Fitting a nanobody to a copper(I)-binding protein from Cocleimonas

A protein face that mixes flexible methionines with histidines and acidic residues poses an awkward problem: a binder has to cover greasy side chains without stranding polar ones away from water. That was the task for a nanobody (VHH) against this copper(I)-binding protein from Cocleimonas. Every structure and outcome here was computed rather than measured.

Target sequence: MNKNTRMIDAIKRLFWLFVFVSCTVNVMADNSSTISTQQLRVILPPPVATSAAAYGVIENTGNVQDTLINISSDAGMIMLHKSEIIDGMAKMNHVEDYVFEPGAQLILKPMSYHLMFMNINHDVIKQDGEVLVTLEFEKAGKLKINVPVSAE

Starting nanobody: QVQLVESGGGSVQPGESLRLSCQASGRDSSLDMYAWYRQAPGKQRELVARIMMKGRKVYGDSAWGRFTISRDNTRNTVYLQMTSLNVEDTAVYYCNGINFGAGFDPNFGQYWGRGTQVTVSS

Folding the sequences together gives this model.
Amino acid sequence: MNKNTRMIDAIKRLFWLFVFVSCTVNVMADNSSTISTQQLRVILPPPVATSAAAYGVIENTGNVQDTLINISSDAGMIMLHKSEIIDGMAKMNHVEDYVFEPGAQLILKPMSYHLMFMNINHDVIKQDGEVLVTLEFEKAGKLKINVPVSAE
Amino acid sequence: QVQLVESGGGSVQPGESLRLSCQASGRDSSLDMYAWYRQAPGKQRELVARIMMKGRKVYGDSAWGRFTISRDNTRNTVYLQMTSLNVEDTAVYYCNGINFGAGFDPNFGQYWGRGTQVTVSS
């Protein structure tokens, strides 16, 4: 047997060990929920308004189901609502305990799911301002987010 | 139109207990949410406790571990059991209720009681 045959066999064995190790290198699964938000914004209300809406996306990027169980803010009373048209009539319903499956998104948009502020504080919800919103999840706990006020 | 009437306020000594009640009456008085708020002199109104139709409860920081909210949907009544009262609990306590099915005006279907005084003093 010549030196080249042994070297080729050694390379093949190193390659299989590398492939085998690469296949066995595993990121430990995160056994918790991870909540992310995208493009959250509070729509600037007219000066006389007593309510405001917020839109954006909330996502469970983790591998465990979680539930949104409360929302609070320094800008007023805030709740998750769903608007829909039933028999030609607009209807707005409070959504109690929204379940996020792993990878699920909640899209907050007009005439659909949205965050509704009531009894608003116009000293907080103002042009170029930020609103502190606390999302409380059953497993992830309290997540504090600075949400910009937008015209749109 | 819903009316909320609080009862059960009064004067107590530190360490004592009180039970507040609030009854909703009128058309559409099966409310989706009840809450208790309080306002001490010179302070802003703050959430004490909230209870949803399905029974999920949320407590404000001042109430944690000492107060219990409950509701009786057959009587359209919400309760606040307060224990281990201290002088900082002295406030007017307000019943709040919301019917979220009001449609296009998010403040339509929100109701407030006139409040009941709780005074804690030795």

Numbering runs sequentially along each chain and follows no antibody scheme. All replacements were in the binder, and each variant was built on and compared with the working design, the best one up to that point.

1. Phe108→Tyr in CDR3 was predicted to be neutral for binding. It added a hydroxyl to the ring, but neither this variant nor the starting nanobody had a reliable position on the target. The start remained the working design.

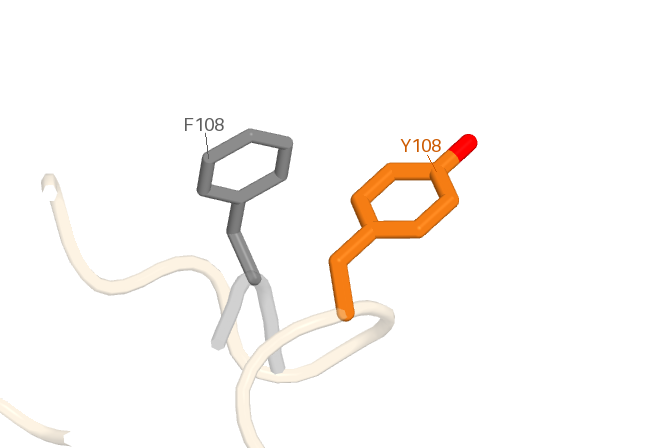
Phe108→Tyr, with the old side chain gray and the new one orange; target residues, blue in close-ups, are too distant to appear here. The close-ups each come from a single predicted structure, whose polar contacts are dashed; the description keeps to bonds found in a majority of the models.

2. Our calculations indicated that Arg50→Lys in CDR2 disfavored complex formation. Lysine kept the positive charge but gave up the flat guanidinium group and its several hydrogen-bond donors. With the docking uncertain, no particular contact could be blamed, and Arg50 stayed.

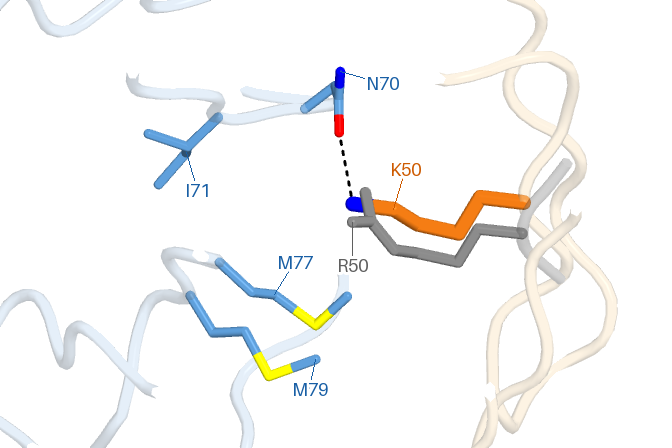
Arg50→Lys beside target Asn70, Ile71, Met77 and Met79.

3. Relative to the working design, Arg50→Asn was expected to bind worse. This shortened the side chain and removed its charge, again without a settled binding mode. Arginine was kept over both alternatives.

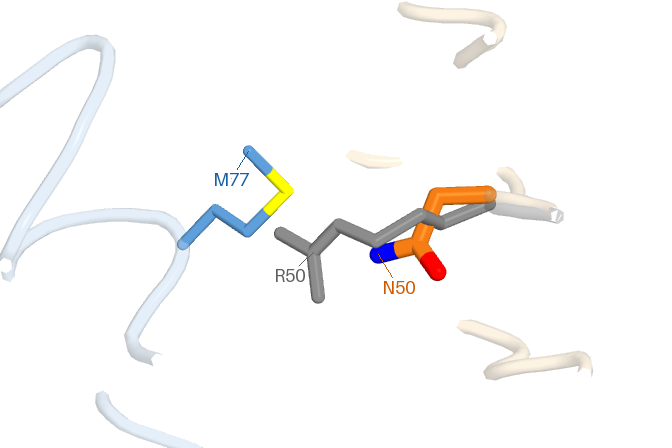
Arg50→Asn near target Met77, with the old binder overlaid on the new pose.

4. The Arg56→Ser/Pro106→Asp variant was one to drop, with weaker predicted binding. It removed a positive charge from CDR2 and exchanged a rigid CDR3 proline for an acid. No dependable complex emerged to explain the loss.

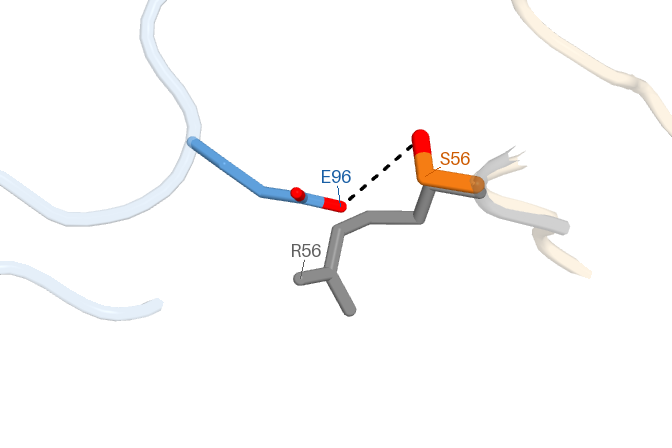
Arg56→Ser near target Glu96, with the old binder overlaid.

5. When it came to Arg56→Tyr/Gly101→Glu, modelled binding got worse. CDR2 traded a cation for an aromatic ring, while a flexible CDR3 glycine became acidic. The binder's placement stayed uncertain, and the pair was discarded.

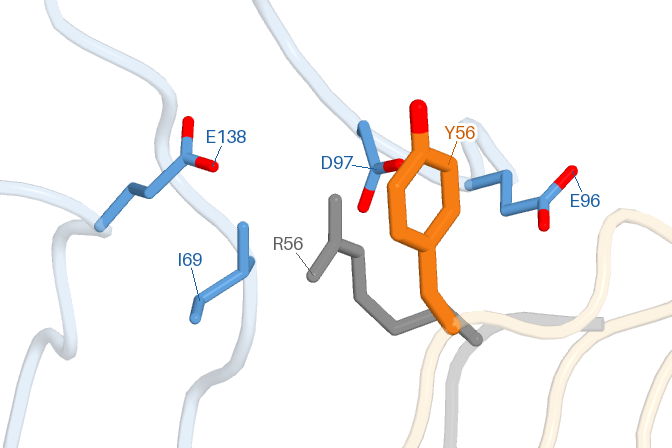
Arg56→Tyr with target Ile69, Glu96, Asp97 and Glu138.

6. Met52→Thr/Lys54→Arg weakened predicted binding. Both lay in CDR2, one introducing a small polar side chain and the other conserving a positive charge. There were no trustworthy contacts to interpret, and the working design stood.

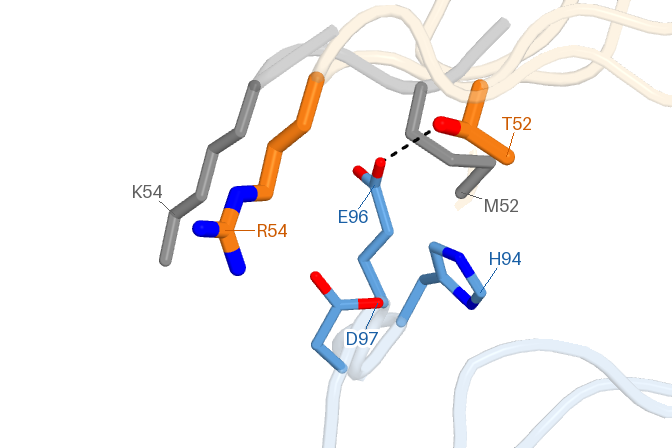
Met52→Thr/Lys54→Arg with target His94, Glu96 and Asp97.

7. Gly55→Thr/Arg56→Asp was computed to be unfavorable for binding and was set aside. All three variants lacking CDR2's Arg56 had now fared worse. That suggested the arginine was useful, although each carried a second replacement and none docked convincingly.

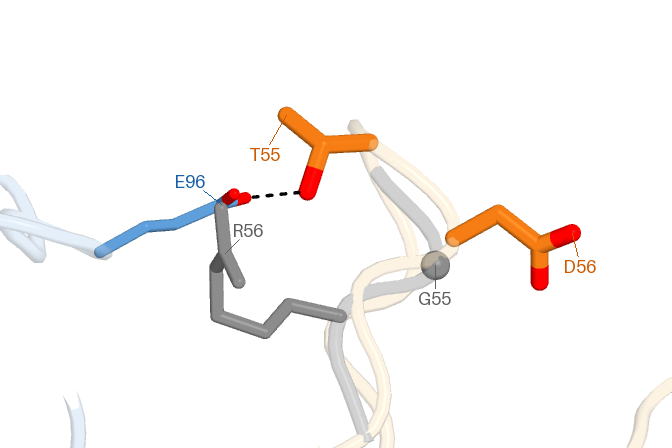
Gly55→Thr/Arg56→Asp near target Glu96, with the old binder overlaid.

8. Our calculations indicated that Met52→Asp/Asn107→Thr disfavored the complex. A hydrophobic CDR2 residue became acidic, and a CDR3 amide became a branched alcohol. The geometry remained too doubtful to supply a reason, and neither was kept.

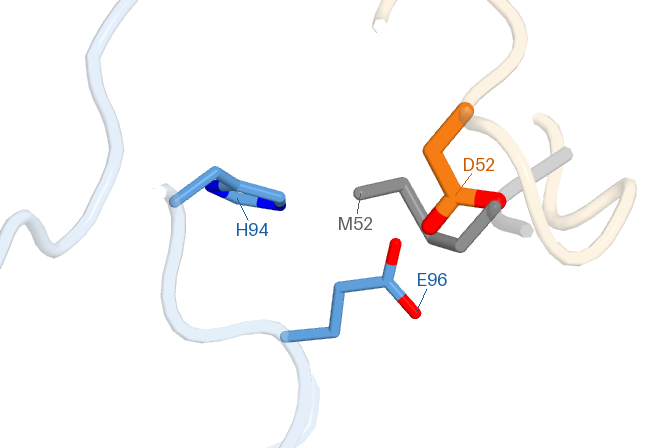
Met52→Asp beside target His94 and Glu96.

9. Compared with the working design, Phe100→Ile was predicted to bind worse. Both side chains are hydrophobic, so ring size or shape may have mattered at this CDR3 position, though no reliable structure backed that up. Phe100 stayed.

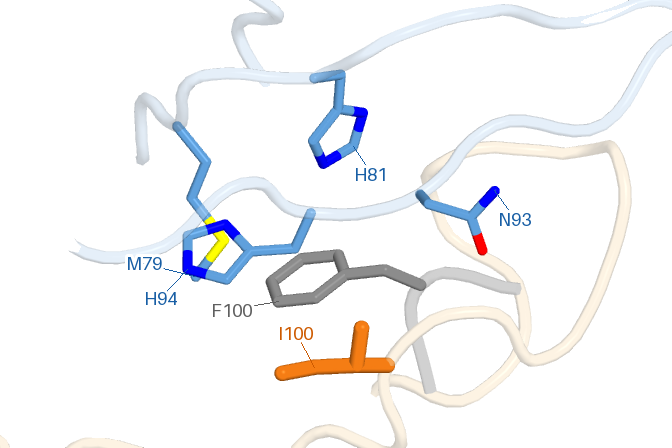
Phe100→Ile among target Met79, His81, Asn93 and His94.

10. The Met53→Lys/Asp105→Phe variant was a keeper, with far better predicted binding. For the first time the nanobody took up a well-defined position. In CDR3, Phe105 lay against target Ser51, Ala52, Ala53, His114 and Met116, while Lys53 in CDR2 made no lasting contact. Small side chains beside a histidine and a methionine plausibly suited a ring better than a carboxylate, which is costly to strip of water. The contacts pointed to Phe105, but the two replacements arrived together, and both entered the working design.

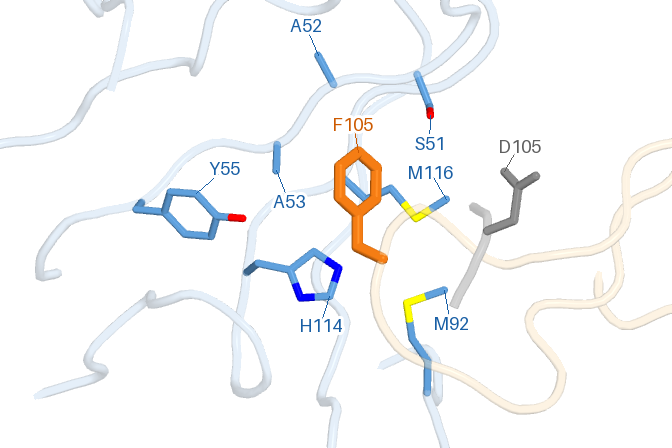
Asp105→Phe with target Ser51, Ala52, Ala53, His114 and Met116, the old binder overlaid.

11. With Gln110→Asn in CDR3, modelled binding got better. Both amides hydrogen-bonded to target Asn119, so the visible gains lay elsewhere: binder Gln44 formed a hydrogen bond to target Asn121, and binder Phe108 reached target Met118. The shorter side chain may have let the surfaces sit closer. Asn110 was carried forward.

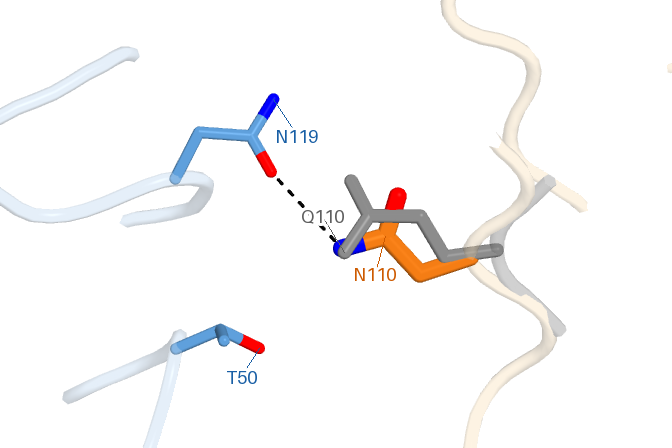
Gln110→Asn beside target Thr50 and Asn119.

12. Arg56→Gln/Phe108→Gln greatly weakened predicted binding. Arg56 had formed salt bridges with target Glu96 and Asp97 and a hydrogen bond to the target backbone at Ile69, whereas neutral Gln56 only grazed target Asn70. Phe108 had covered target Ser51, Met92, Met116 and Met118, but Gln108 found no stable partner. The binder shifted, and its framework Tyr37 lost target Asn119. A new salt bridge from binder Lys54 to target Glu96 evidently could not make up for losing both a charged and a hydrophobic anchor. The pair was rejected.

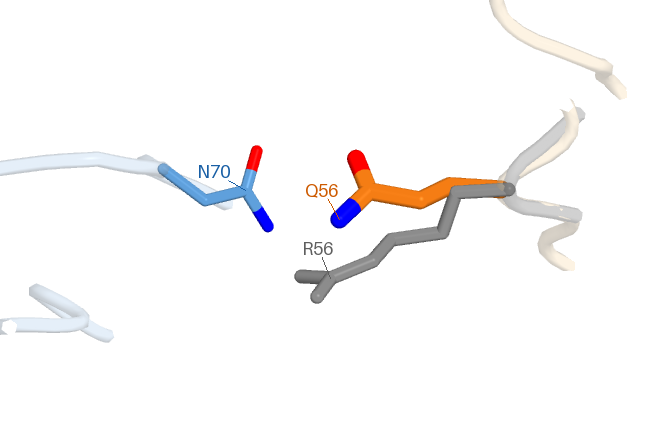
Arg56→Gln near target Asn70, with the old binder overlaid.

13. Phe105→Pro was predicted to be unfavorable for binding. Proline held none of the ring's contacts around target Ala52, Ala53 and Met116, and neighboring binder Phe104 came away from target Ser83 and Glu84. This single replacement supported a role for the ring, although proline may also have distorted the loop. Phe105 was retained.

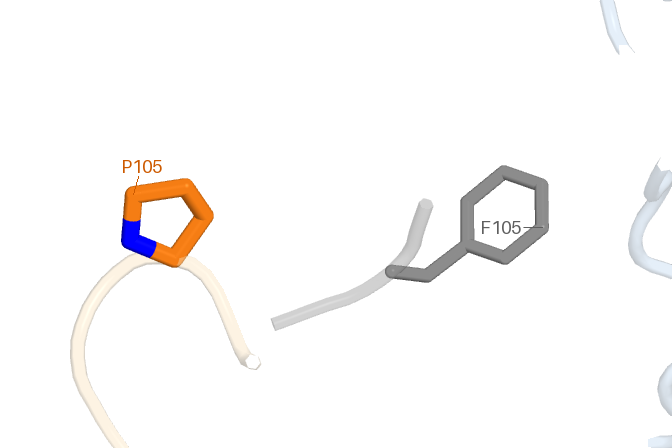
Phe105→Pro with the old binder overlaid and no target residue near enough to draw.

14. Our calculations indicated that Asn96→Gly/Phe105→Tyr strongly disfavored complex formation. Asn96, at the base of CDR3, had hydrogen-bonded to target Asn119; glycine merely brushed target Met77. Tyr105 made no persistent contact, the binder moved, and its Tyr37 also let go of target Asn119. The missing amide, a hydroxyl ill-suited to a largely nonpolar patch, or both could have been responsible. Neither replacement was kept.

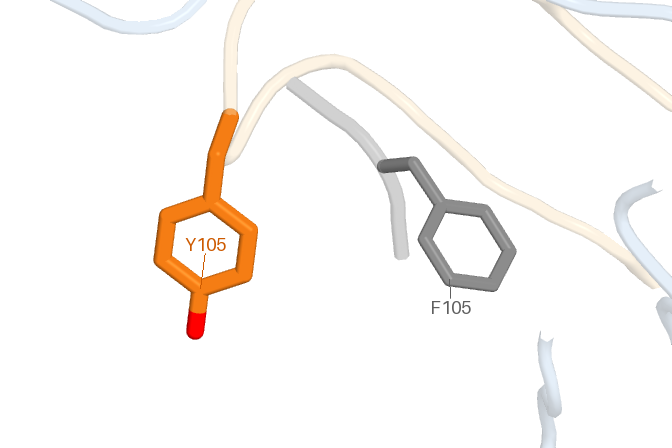
Phe105→Tyr with the old binder overlaid and no target residue within drawing range.

15. Relative to the working design, Phe104→Ile was expected to bind about the same. This CDR3 ring had rested on target Ser83, Glu84, Ile85, Ala90 and Met111. Isoleucine kept the last two and picked up target Lys91 and Met92, apparently trading one set of contacts for a comparable one. With nothing gained, Phe104 stayed.

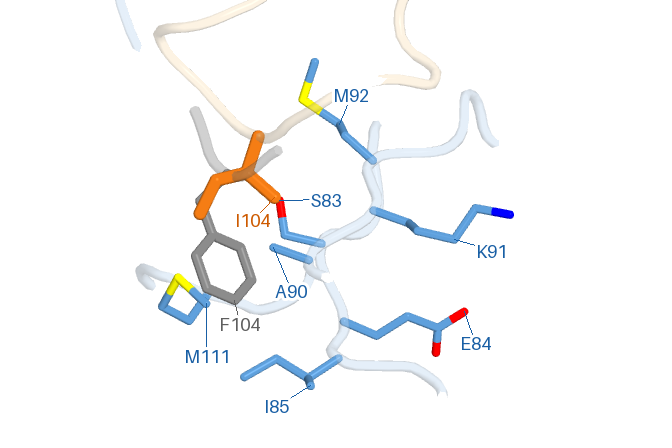
Phe104→Ile among target Ser83, Glu84, Ile85, Ala90, Lys91, Met92 and Met111.

16. The Gly101→Pro/Phe108→Tyr variant was dropped for poorer predicted binding. Glycine had hardly reached target Lys91 and Met92, whereas proline pressed against target His81, Met92 and Met116. Tyr108 kept target Met116 and Met118 but lost Ser51 and Met92. The binder also shifted, breaking the salt bridge from its Arg56 to target Glu96. A stiffer CDR3 may have bought local packing at the expense of the wider fit.

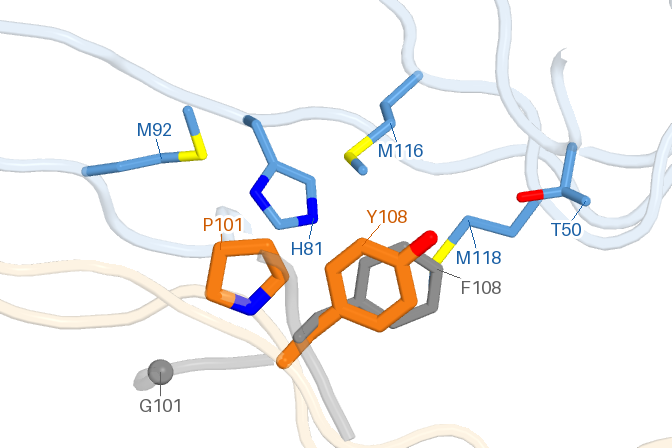
Gly101→Pro/Phe108→Tyr with target Thr50, His81, Met92, Met116 and Met118, the old binder overlaid.

17. As for Ile98→Trp/Phe104→Tyr, both in CDR3, computed binding got worse. Ile98 had touched target Met118, and tryptophan spread onto target Met77 and Asn119 as well. Tyr104 moved to target Met89, Ala90 and Lys91. The binder was displaced, and its Tyr37 lost the hydrogen bond to target Asn119, possibly through crowding by the bulky indole. The working design was unchanged.

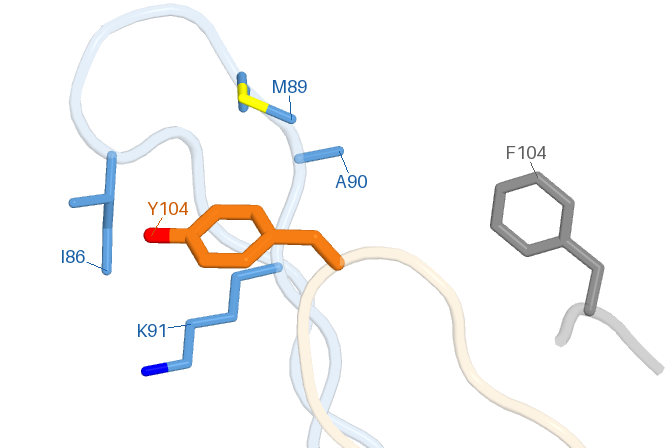
Phe104→Tyr with target Ile86, Met89, Ala90 and Lys91, the old binder overlaid.

18. Met52→Thr/Phe108→Tyr improved predicted binding, and both were kept. Met52 had leaned on target Met79 and His94; threonine held on to Met79 and hydrogen-bonded to target Glu96. Tyr108 gave up target Met92 but still covered Ser51, Met116 and Met118, and added hydrogen bonds to the side chains and backbones of target Thr50 and Asn119. Binder Arg50 also gained a hydrogen bond to target Asn70. Both hydroxyls seemed to suit the polar rim of a greasy patch. Context evidently mattered, since each replacement had appeared in a losing pair, and Tyr108 alone had been neutral in the starting nanobody.

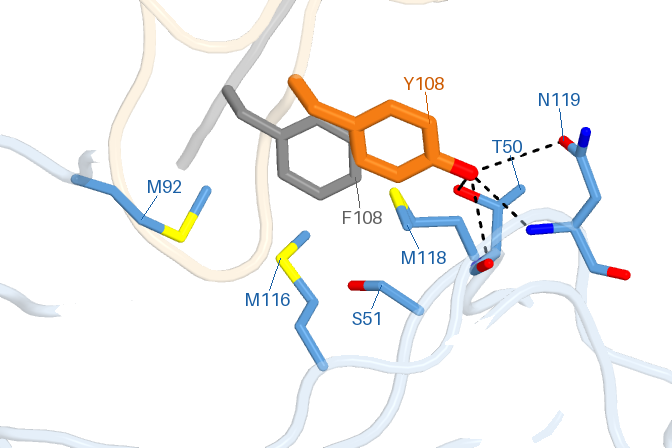
Phe108→Tyr with target Thr50, Ser51, Met92, Met116, Met118 and Asn119.

The best design overall was therefore variant 18, carrying Met52→Thr/Met53→Lys/Asp105→Phe/Phe108→Tyr/Gln110→Asn. It was predicted to bind far better than the start, through a confidently modelled interface.

Final sequence: QVQLVESGGGSVQPGESLRLSCQASGRDSSLDMYAWYRQAPGKQRELVARITKKGRKVYGDSAWGRFTISRDNTRNTVYLQMTSLNVEDTAVYYCNGINFGAGFFPNYGNYWGRGTQVTVSS

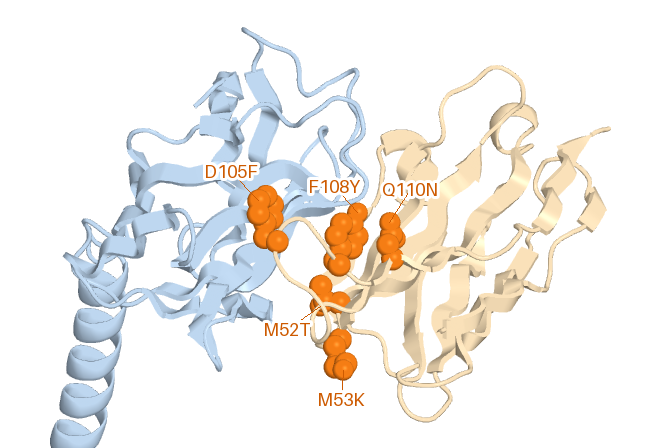
The final complex, with the target pale blue, the binder pale orange and side chains that differ from the start as orange spheres.

The predictions favored hydrophobic cover for the target's methionine-rich strands. Binder Phe105 sat on target Ala52, Ala53 and Met116, and binder Phe100 on target Met79, His81, His94 and Met118. The binder's aliphatic Met33, Ala35 and Ile98 gathered around target Met77.

Around that core, they favored matched polar groups. Binder Tyr37, Asn96, Tyr108 and Asn110 all hydrogen-bonded to target Asn119, with the shorter amide preferred at 110. In CDR2, Thr52 offered a hydroxyl to target Glu96, positive Lys54 and Arg56 paired with target Asp97, and Arg50 bonded to target Asn70 and the Ile71 backbone.

Binder position 104 tolerated isoleucine, but the predictions argued against shortening Arg50 or removing the rings at 100 and 105. Less certainly, because these came in pairs, they disfavored losing Arg56, Asn96 or the ring at 108, and introducing Trp98, Pro101 or Tyr105. Extra local packing brought no predicted benefit when the binder shifted away from its polar anchors.